Client: The target is a bacterial thioesterase, and the binder is a small protein of 93 residues.
Target sequence: MTLSEEQREQIKTHAGRAFPFVERCGVETLEVDRGYCRMRMPLAPNHNHVGTMYAGALYTLAELPGGVIYMTSFDTSRFYPIVKDMQIRFRRPATTDIEVEVRISEEEVQRVQAEAEANGKCDFAWDTELKNSHGEVVATTRNLYQLRRIGQ
Starting binder sequence: SEVRYLFNFEAYIEIKDKDKFKKYFSRVLENLIFLALNHKEVMELLKKLKALVEKMDEKKFKRLVKAMKRIYKRHGKLNYISEDDIKELIKEL

A model of the two together, with the target as the first chain:
Amino acid sequence: MTLSEEQREQIKTHAGRAFPFVERCGVETLEVDRGYCRMRMPLAPNHNHVGTMYAGALYTLAELPGGVIYMTSFDTSRFYPIVKDMQIRFRRPATTDIEVEVRISEEEVQRVQAEAEANGKCDFAWDTELKNSHGEVVATTRNLYQLRRIGQ
Amino acid sequence: SEVRYLFNFEAYIEIKDKDKFKKYFSRVLENLIFLALNHKEVMELLKKLKALVEKMDEKKFKRLVKAMKRIYKRHGKLNYISEDDIKELIKEL
């Protein structure tokens, strides 16, 4: 089930305005589809005292795809997500704009929803690589989410 | 089977300032509208509710908060909102 161009544009616009903190970061949603999200954190508004990207901005970039994938891929009228755990390792200074790309298979989406429907909740997870403009990994994360049935 | 959306009634039922309530609730309604993109009828109800909230006077604000407390209690103090709940809130405005 693919998103229409209108739906993609609406989600891309909303993701950057979902709440005040995200809006202040200036994060850009570059592309979305069912099971897919690509985002960019700009360096300029988010640099630290030495001119590299603030660690909290890197964390934010790594975490945000969870909400976007939820909006594009899961039934938002039956389920909601929480973040259970997130681990980040900083590997090199972030001296450019930084990008993240996340995919989740349709098989995994269906598995997670089926289990959440049957048992009230289901964990799902992915790893991310945060990459600079040269394709180099500046940080890696392990993201653990849980999909929960609404109203239990 | 009932179509539901996560909604934090608890965050709003104790706000006493109408203008502060409008500001925060309008942002949440905007988010709910996007969550309801695949349910056109619910999406349109949410757009209507948002427009009414933006124009409400103090009397309507008090009725809205009272209805929200009633709905929250009816749900066993669980934080979700259904299509029927949205219609109920609209009726107070």
How does this starting design sit on the target?

Consultant: It has no settled position. The modelling doesn't commit to one way of docking it, so no contact of its residues can be trusted. Everything here, structures and rankings of binding alike, is computed; no laboratory measurement of affinity backs any of it.

Client: The first mutant combines R27→Y, E30→A and F34→V, all on the binder's helix 2. What do the old residues touch, and what follows?

Consultant: No reliable contacts can be assigned to R27, E30 or F34. The mutant is expected to be a much stronger binder, and it becomes the working design. It now docks credibly: Y27 lies against the target's F19 and P20 and hydrogen-bonds to E23, A30 just reaches H14, and V34 nestles against I11, H14 and M71. A likely reason is that an aromatic ring suits F19 and P20 better than a charged arginine, though the three substitutions can't be separated.

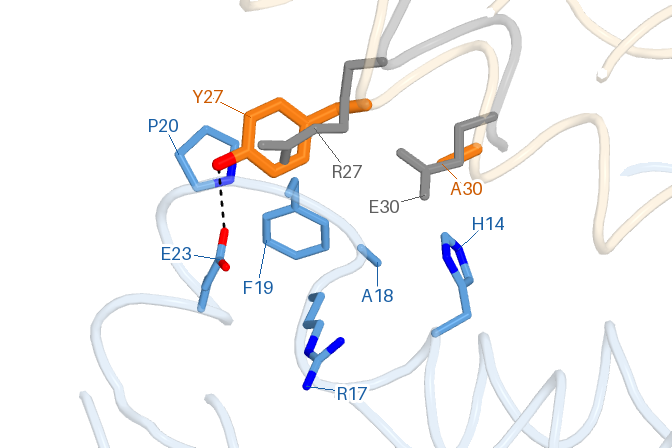
Close-up of R27→Y and E30→A, with the old side chains gray, the new ones orange and the target's H14, R17, A18, F19, P20 and E23 blue. The close-ups each come from a single predicted structure, whose polar contacts are dashed; some don't hold up in repeat predictions, and the text doesn't count them.

Client: Next, R4→P and L6→M in the binder's first loop, with L35→Q on helix 2.

Consultant: In the working design, R4 pairs backbone to backbone with the target's S77 and rests on I150. L6 covers Y80. L35 sits against Y70 and T76, and its backbone hydrogen-bonds to T76. With all three replaced, the modelled interface deteriorates badly and the docked position is lost, so the working design stands. Proline can't donate a backbone hydrogen bond and glutamine is polar where leucine was greasy; either could plausibly hurt, but the blame can't be divided.

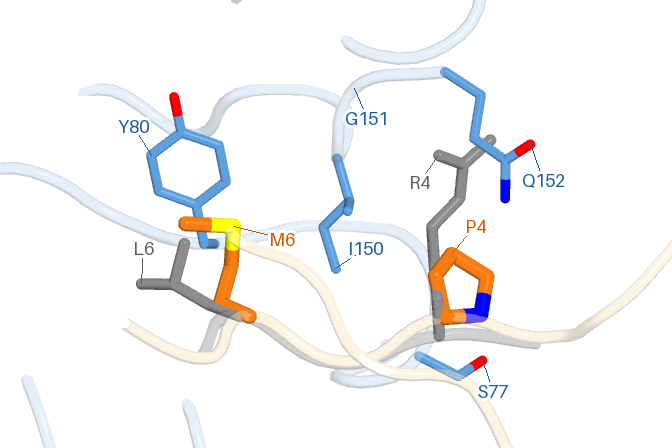
Close-up of R4→P and L6→M, with the target's S77, Y80, I150, G151 and Q152.

Client: Now a single substitution, L37→E, in the loop after helix 2.

Consultant: L37 rests on the target's Q7 and I11. The predicted effect is strongly negative: the mutant has no dependable docking, and the working design is kept. Since this is the only change, the loss belongs to it. Probably a negative charge is a poor partner for the greasy side chain of I11.

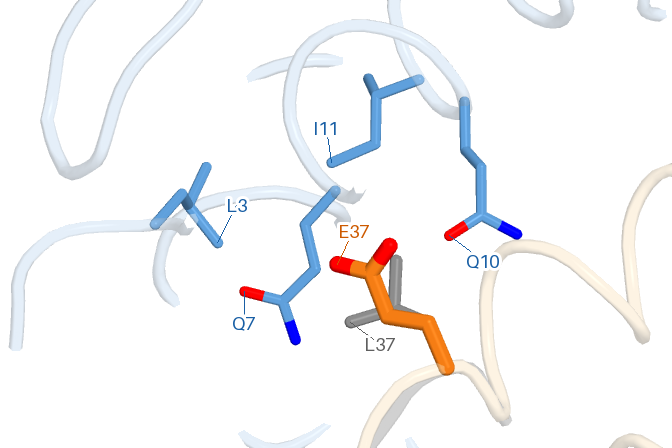
Close-up of L37→E, laid onto the earlier design's pose, with the target's L3, Q7, Q10 and I11.

Client: Y80→F, near the binder's far end?

Consultant: Y80 covers the target's I150 and G151. The mutant comes out level in the prediction, so the working design keeps its tyrosine. F80 covers the same two residues, which suggests that the ring matters here and the hydroxyl adds little.

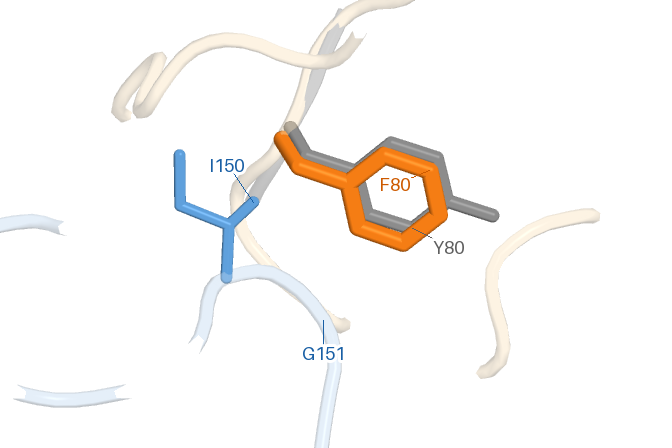
Close-up of Y80→F, with the target's I150 and G151.

Client: V3→P together with L37→M. Position 37 again, with a different side chain.

Consultant: V3 only grazes the target's S77, while L37 rests on Q7 and I11. This pair is computed to be favorable, and the mutant becomes the working design. The contacts hardly change: P3 still grazes S77, and M37 still covers Q7 and I11. They don't explain the gain or say which substitution brings it, but methionine, uncharged like leucine, is at least tolerated.

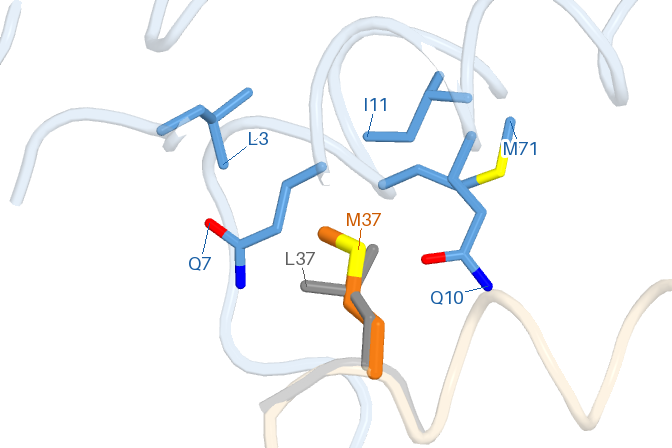
Close-up of L37→M, with the target's L3, Q7, Q10, I11 and M71.

Client: Y5→M in the first loop and M43→V on helix 3.

Consultant: Y5 lies against the target's T76 and S77; M43 makes slight contact with Q10. The mutant comes out behind in the prediction and is set aside. M5 keeps only a light touch on T76 and I150, and V43 has no lasting contact. The flexible methionine may cover this surface less well than a flat ring, though the smaller residue at 43 could contribute.

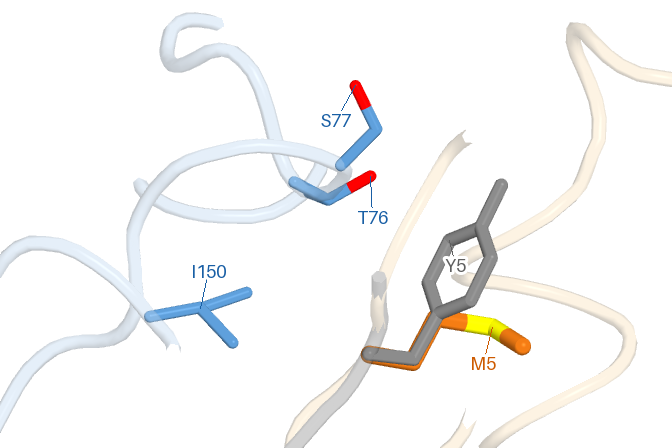
Close-up of Y5→M, with the target's T76, S77 and I150.

Client: Y5→I, L6→E and M43→S, then.

Consultant: The old contacts are Y5 on the target's T76 and S77, L6 on Y80, and M43 lightly on Q10. This mutant is expected to be a weaker binder, so the working design is unchanged. I5 merely brushes T76 and I150, and S43 loses touch, while E6 still lies against Y80. New contacts from H39 to S77 and L78 to Q152 don't make up for it. Losing the ring at position 5 is again a plausible cause, but not an isolated one.

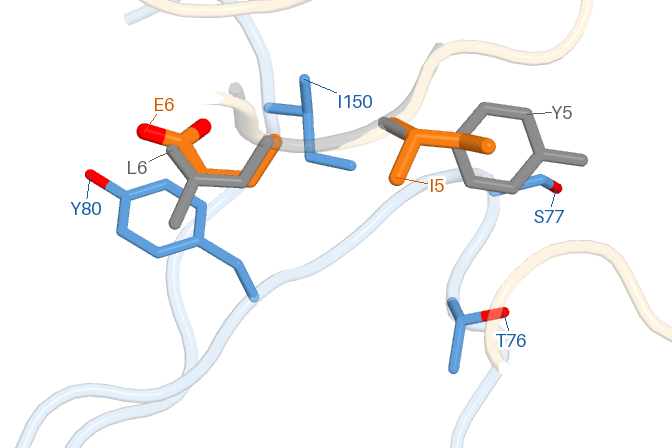
Close-up of Y5→I and L6→E, with the target's T76, S77, Y80 and I150.

Client: Three polar groups are trimmed at once: Y27→F, N31→S and N38→G.

Consultant: Y27 covers the target's F19 and P20 and hydrogen-bonds to E23. N31 packs against H14 and hydrogen-bonds to it, and N38 hydrogen-bonds to Q7. The modelled interface deteriorates severely, with no trustworthy docking left, and the working design remains. Phenylalanine has no hydroxyl and glycine no side chain, so lost hydrogen bonding is a reasonable suspect; which loss matters most stays open.

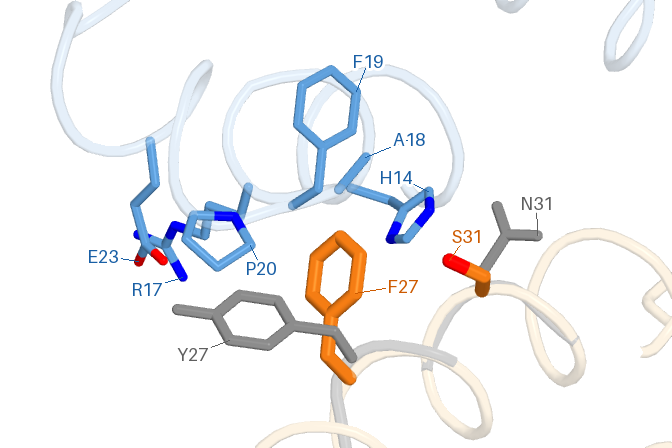
Close-up of Y27→F and N31→S, laid onto the earlier design's pose, with the target's H14, R17, A18, F19, P20 and E23.

Client: Y5→L, Y27→L and L35→F.

Consultant: Y5 sits on the target's T76 and S77, Y27 on F19 and P20 with its hydrogen bond to E23, and L35 on Y70 and T76 with a backbone hydrogen bond to T76. The predicted effect is strongly negative, and the mutant is dropped. L5 touches T76, S77 and I150 only lightly, and L27 keeps P20 but loses F19 and E23. F35 holds its old contacts and adds M71. N31, V34 and H39 also gain contacts, yet the design falls far behind. Leucine's lack of both ring and hydroxyl may explain much of it.

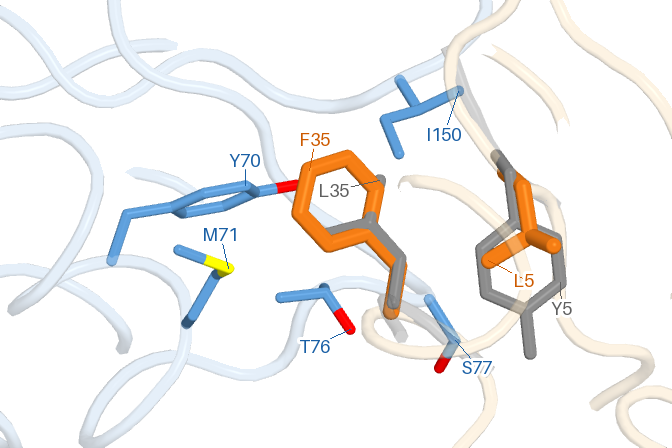
Close-up of L35→F and Y5→L, with the target's Y70, M71, T76, S77 and I150.

Client: L6→Y, alone.

Consultant: L6 packs against the target's Y80. The modelled interface improves, and this mutant is the new working design. Y6 meets the same Y80, and the gain is its own because nothing else changes. A larger, aromatic side chain probably suits a tyrosine partner well.

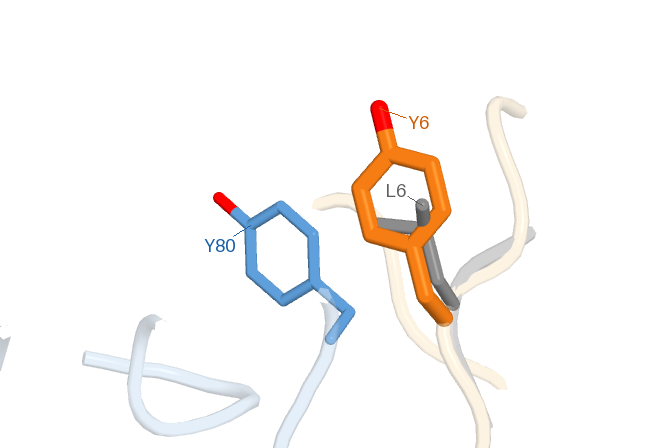
Close-up of L6→Y, with the target's Y80.

Client: P3→E, N31→Q and N38→T.

Consultant: P3 grazes the target's S77, N31 packs against H14 and hydrogen-bonds to it, and N38 hydrogen-bonds to Q7. The mutant is computed to be highly unfavorable, leaving the working design in place. E3 actually sits more firmly on S77, but Q31 keeps H14 without the hydrogen bond, and T38 only brushes Q7. Glutamine's extra length may misplace its polar end, though the trio can't be untangled.

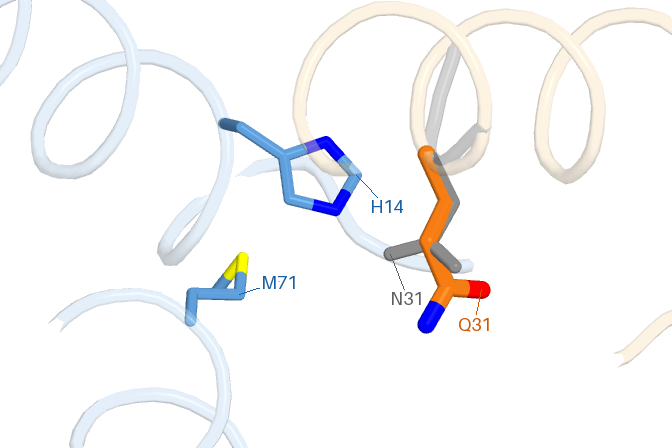
Close-up of N31→Q, with the target's H14 and M71.

Client: A30→G and V34→E, both on helix 2.

Consultant: A30 has a marginal contact with the target's H14, and V34 packs against H14. This mutant is expected to be a far weaker binder and isn't carried forward. G30 still just reaches H14, E34 touches H14 and M71, and Y27 loses its hydrogen bond to E23. A charge beside the greasy M71 is a likely problem, but glycine also tends to loosen helices, and the two aren't tested apart.

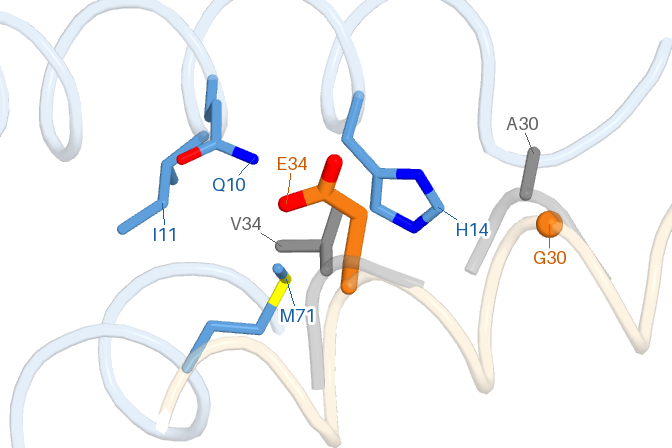
Close-up of V34→E and A30→G, with the target's Q10, I11, H14 and M71.

Client: Y5→F, by itself?

Consultant: Y5 lies against the target's T76 and S77. The prediction shows essentially no change, so the working design keeps Y5. F5 covers the same pair, which suggests that the hydroxyl is dispensable here.

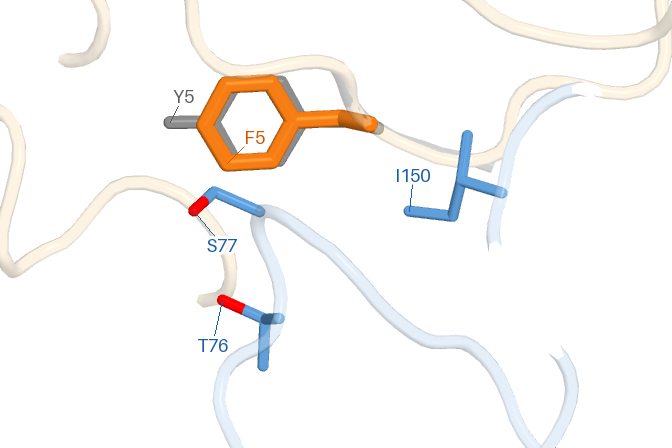
Close-up of Y5→F, with the target's T76, S77 and I150.

Client: The same Y5→F, now joined by K59→E on helix 4 and S82→V in a loop.

Consultant: Y5 covers the target's T76 and S77; K59 and S82 have no lasting contact with the target. This mutant comes out ahead in the prediction and becomes the working design. F5 keeps its contacts, E59 and V82 still make none, and V34 now also reaches M71. As Y5→F alone is neutral, the gain seems to need one or both of the others, but the contacts don't show how.

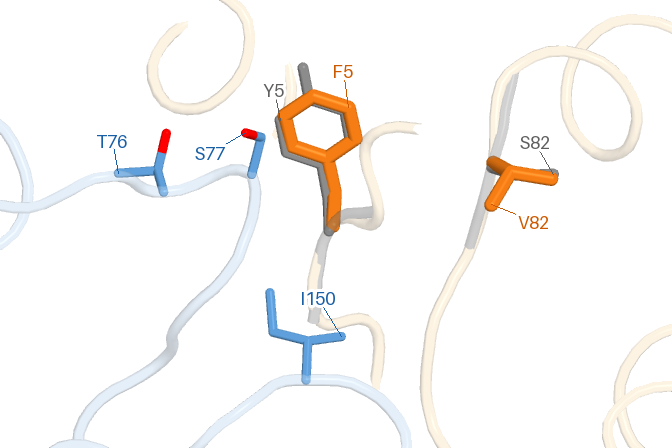
Close-up of Y5→F and S82→V, with the target's T76, S77 and I150.

Client: K20→I, L35→N and E83→K.

Consultant: Only L35 touches the target, resting on Y70 and T76 with its backbone hydrogen-bonded to T76. The modelled interface deteriorates sharply, and the working design holds. N35 has no lasting contact, and neither do I20 and K83. Asparagine is smaller and polar, so it probably can't replace leucine's greasy packing, though the other two substitutions may contribute.

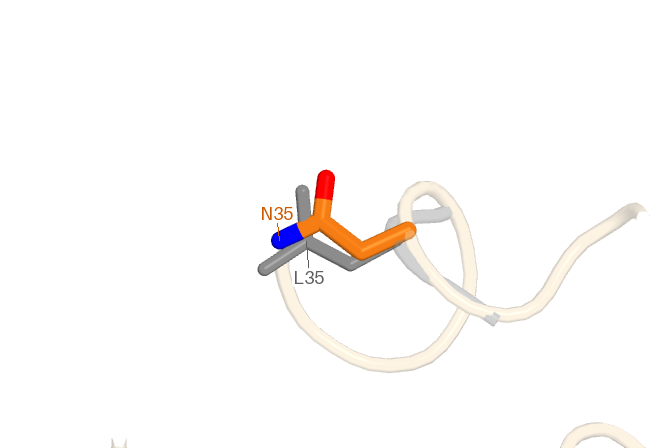
Close-up of L35→N, with the old binder laid onto the new pose and no target residue near enough to be drawn.

Client: Which design is the overall best?

Consultant: The mutant that brought in Y5→F + K59→E + S82→V, on top of the earlier gains. It is predicted to bind far better than the starting design, in a well-defined docked position.
Final binder sequence: SEPRFYFNFEAYIEIKDKDKFKKYFSYVLANLIVLAMNHKEVMELLKKLKALVEKMDEEKFKRLVKAMKRIYKRHGKLNYIVEDDIKELIKEL

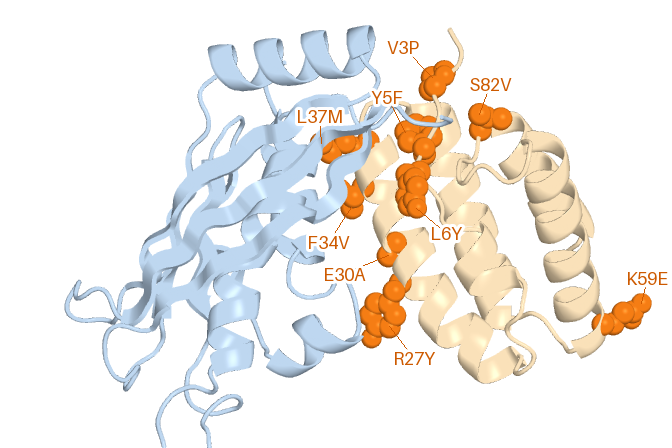
The whole final complex, with the target pale blue, the binder pale orange and the side chains that differ from the start as orange spheres.

Client: So what does this target want from a binder?

Consultant: The predictions favor rings at several points. Position 27 does best as tyrosine, against the target's F19 and P20 and bonded to E23; phenylalanine and leucine there appear only in mutants that fall far behind. Position 5 wants an aromatic ring over T76 and S77, with or without a hydroxyl, and position 80 accepts either ring over I150 and G151. At position 6, tyrosine beats leucine against the target's Y80.

Between these, uncharged, greasy side chains are favored: leucine at 35 by Y70 and T76, valine at 34 by H14 and M71, and leucine or methionine at 37 by Q7 and I11. Glutamate at 37 is clearly harmful in the prediction; at 34 it is suspect, as are polar residues at 35, because other substitutions came with them.

Asparagines at 31 and 38 are worth keeping for their hydrogen bonds to H14 and Q7, although their replacements were never tested singly. It also seems wise to keep R4, whose backbone pairs with S77, and to avoid proline there. Finally, residues away from the interface can matter: K59→E and S82→V came with a predicted gain that no contact explains.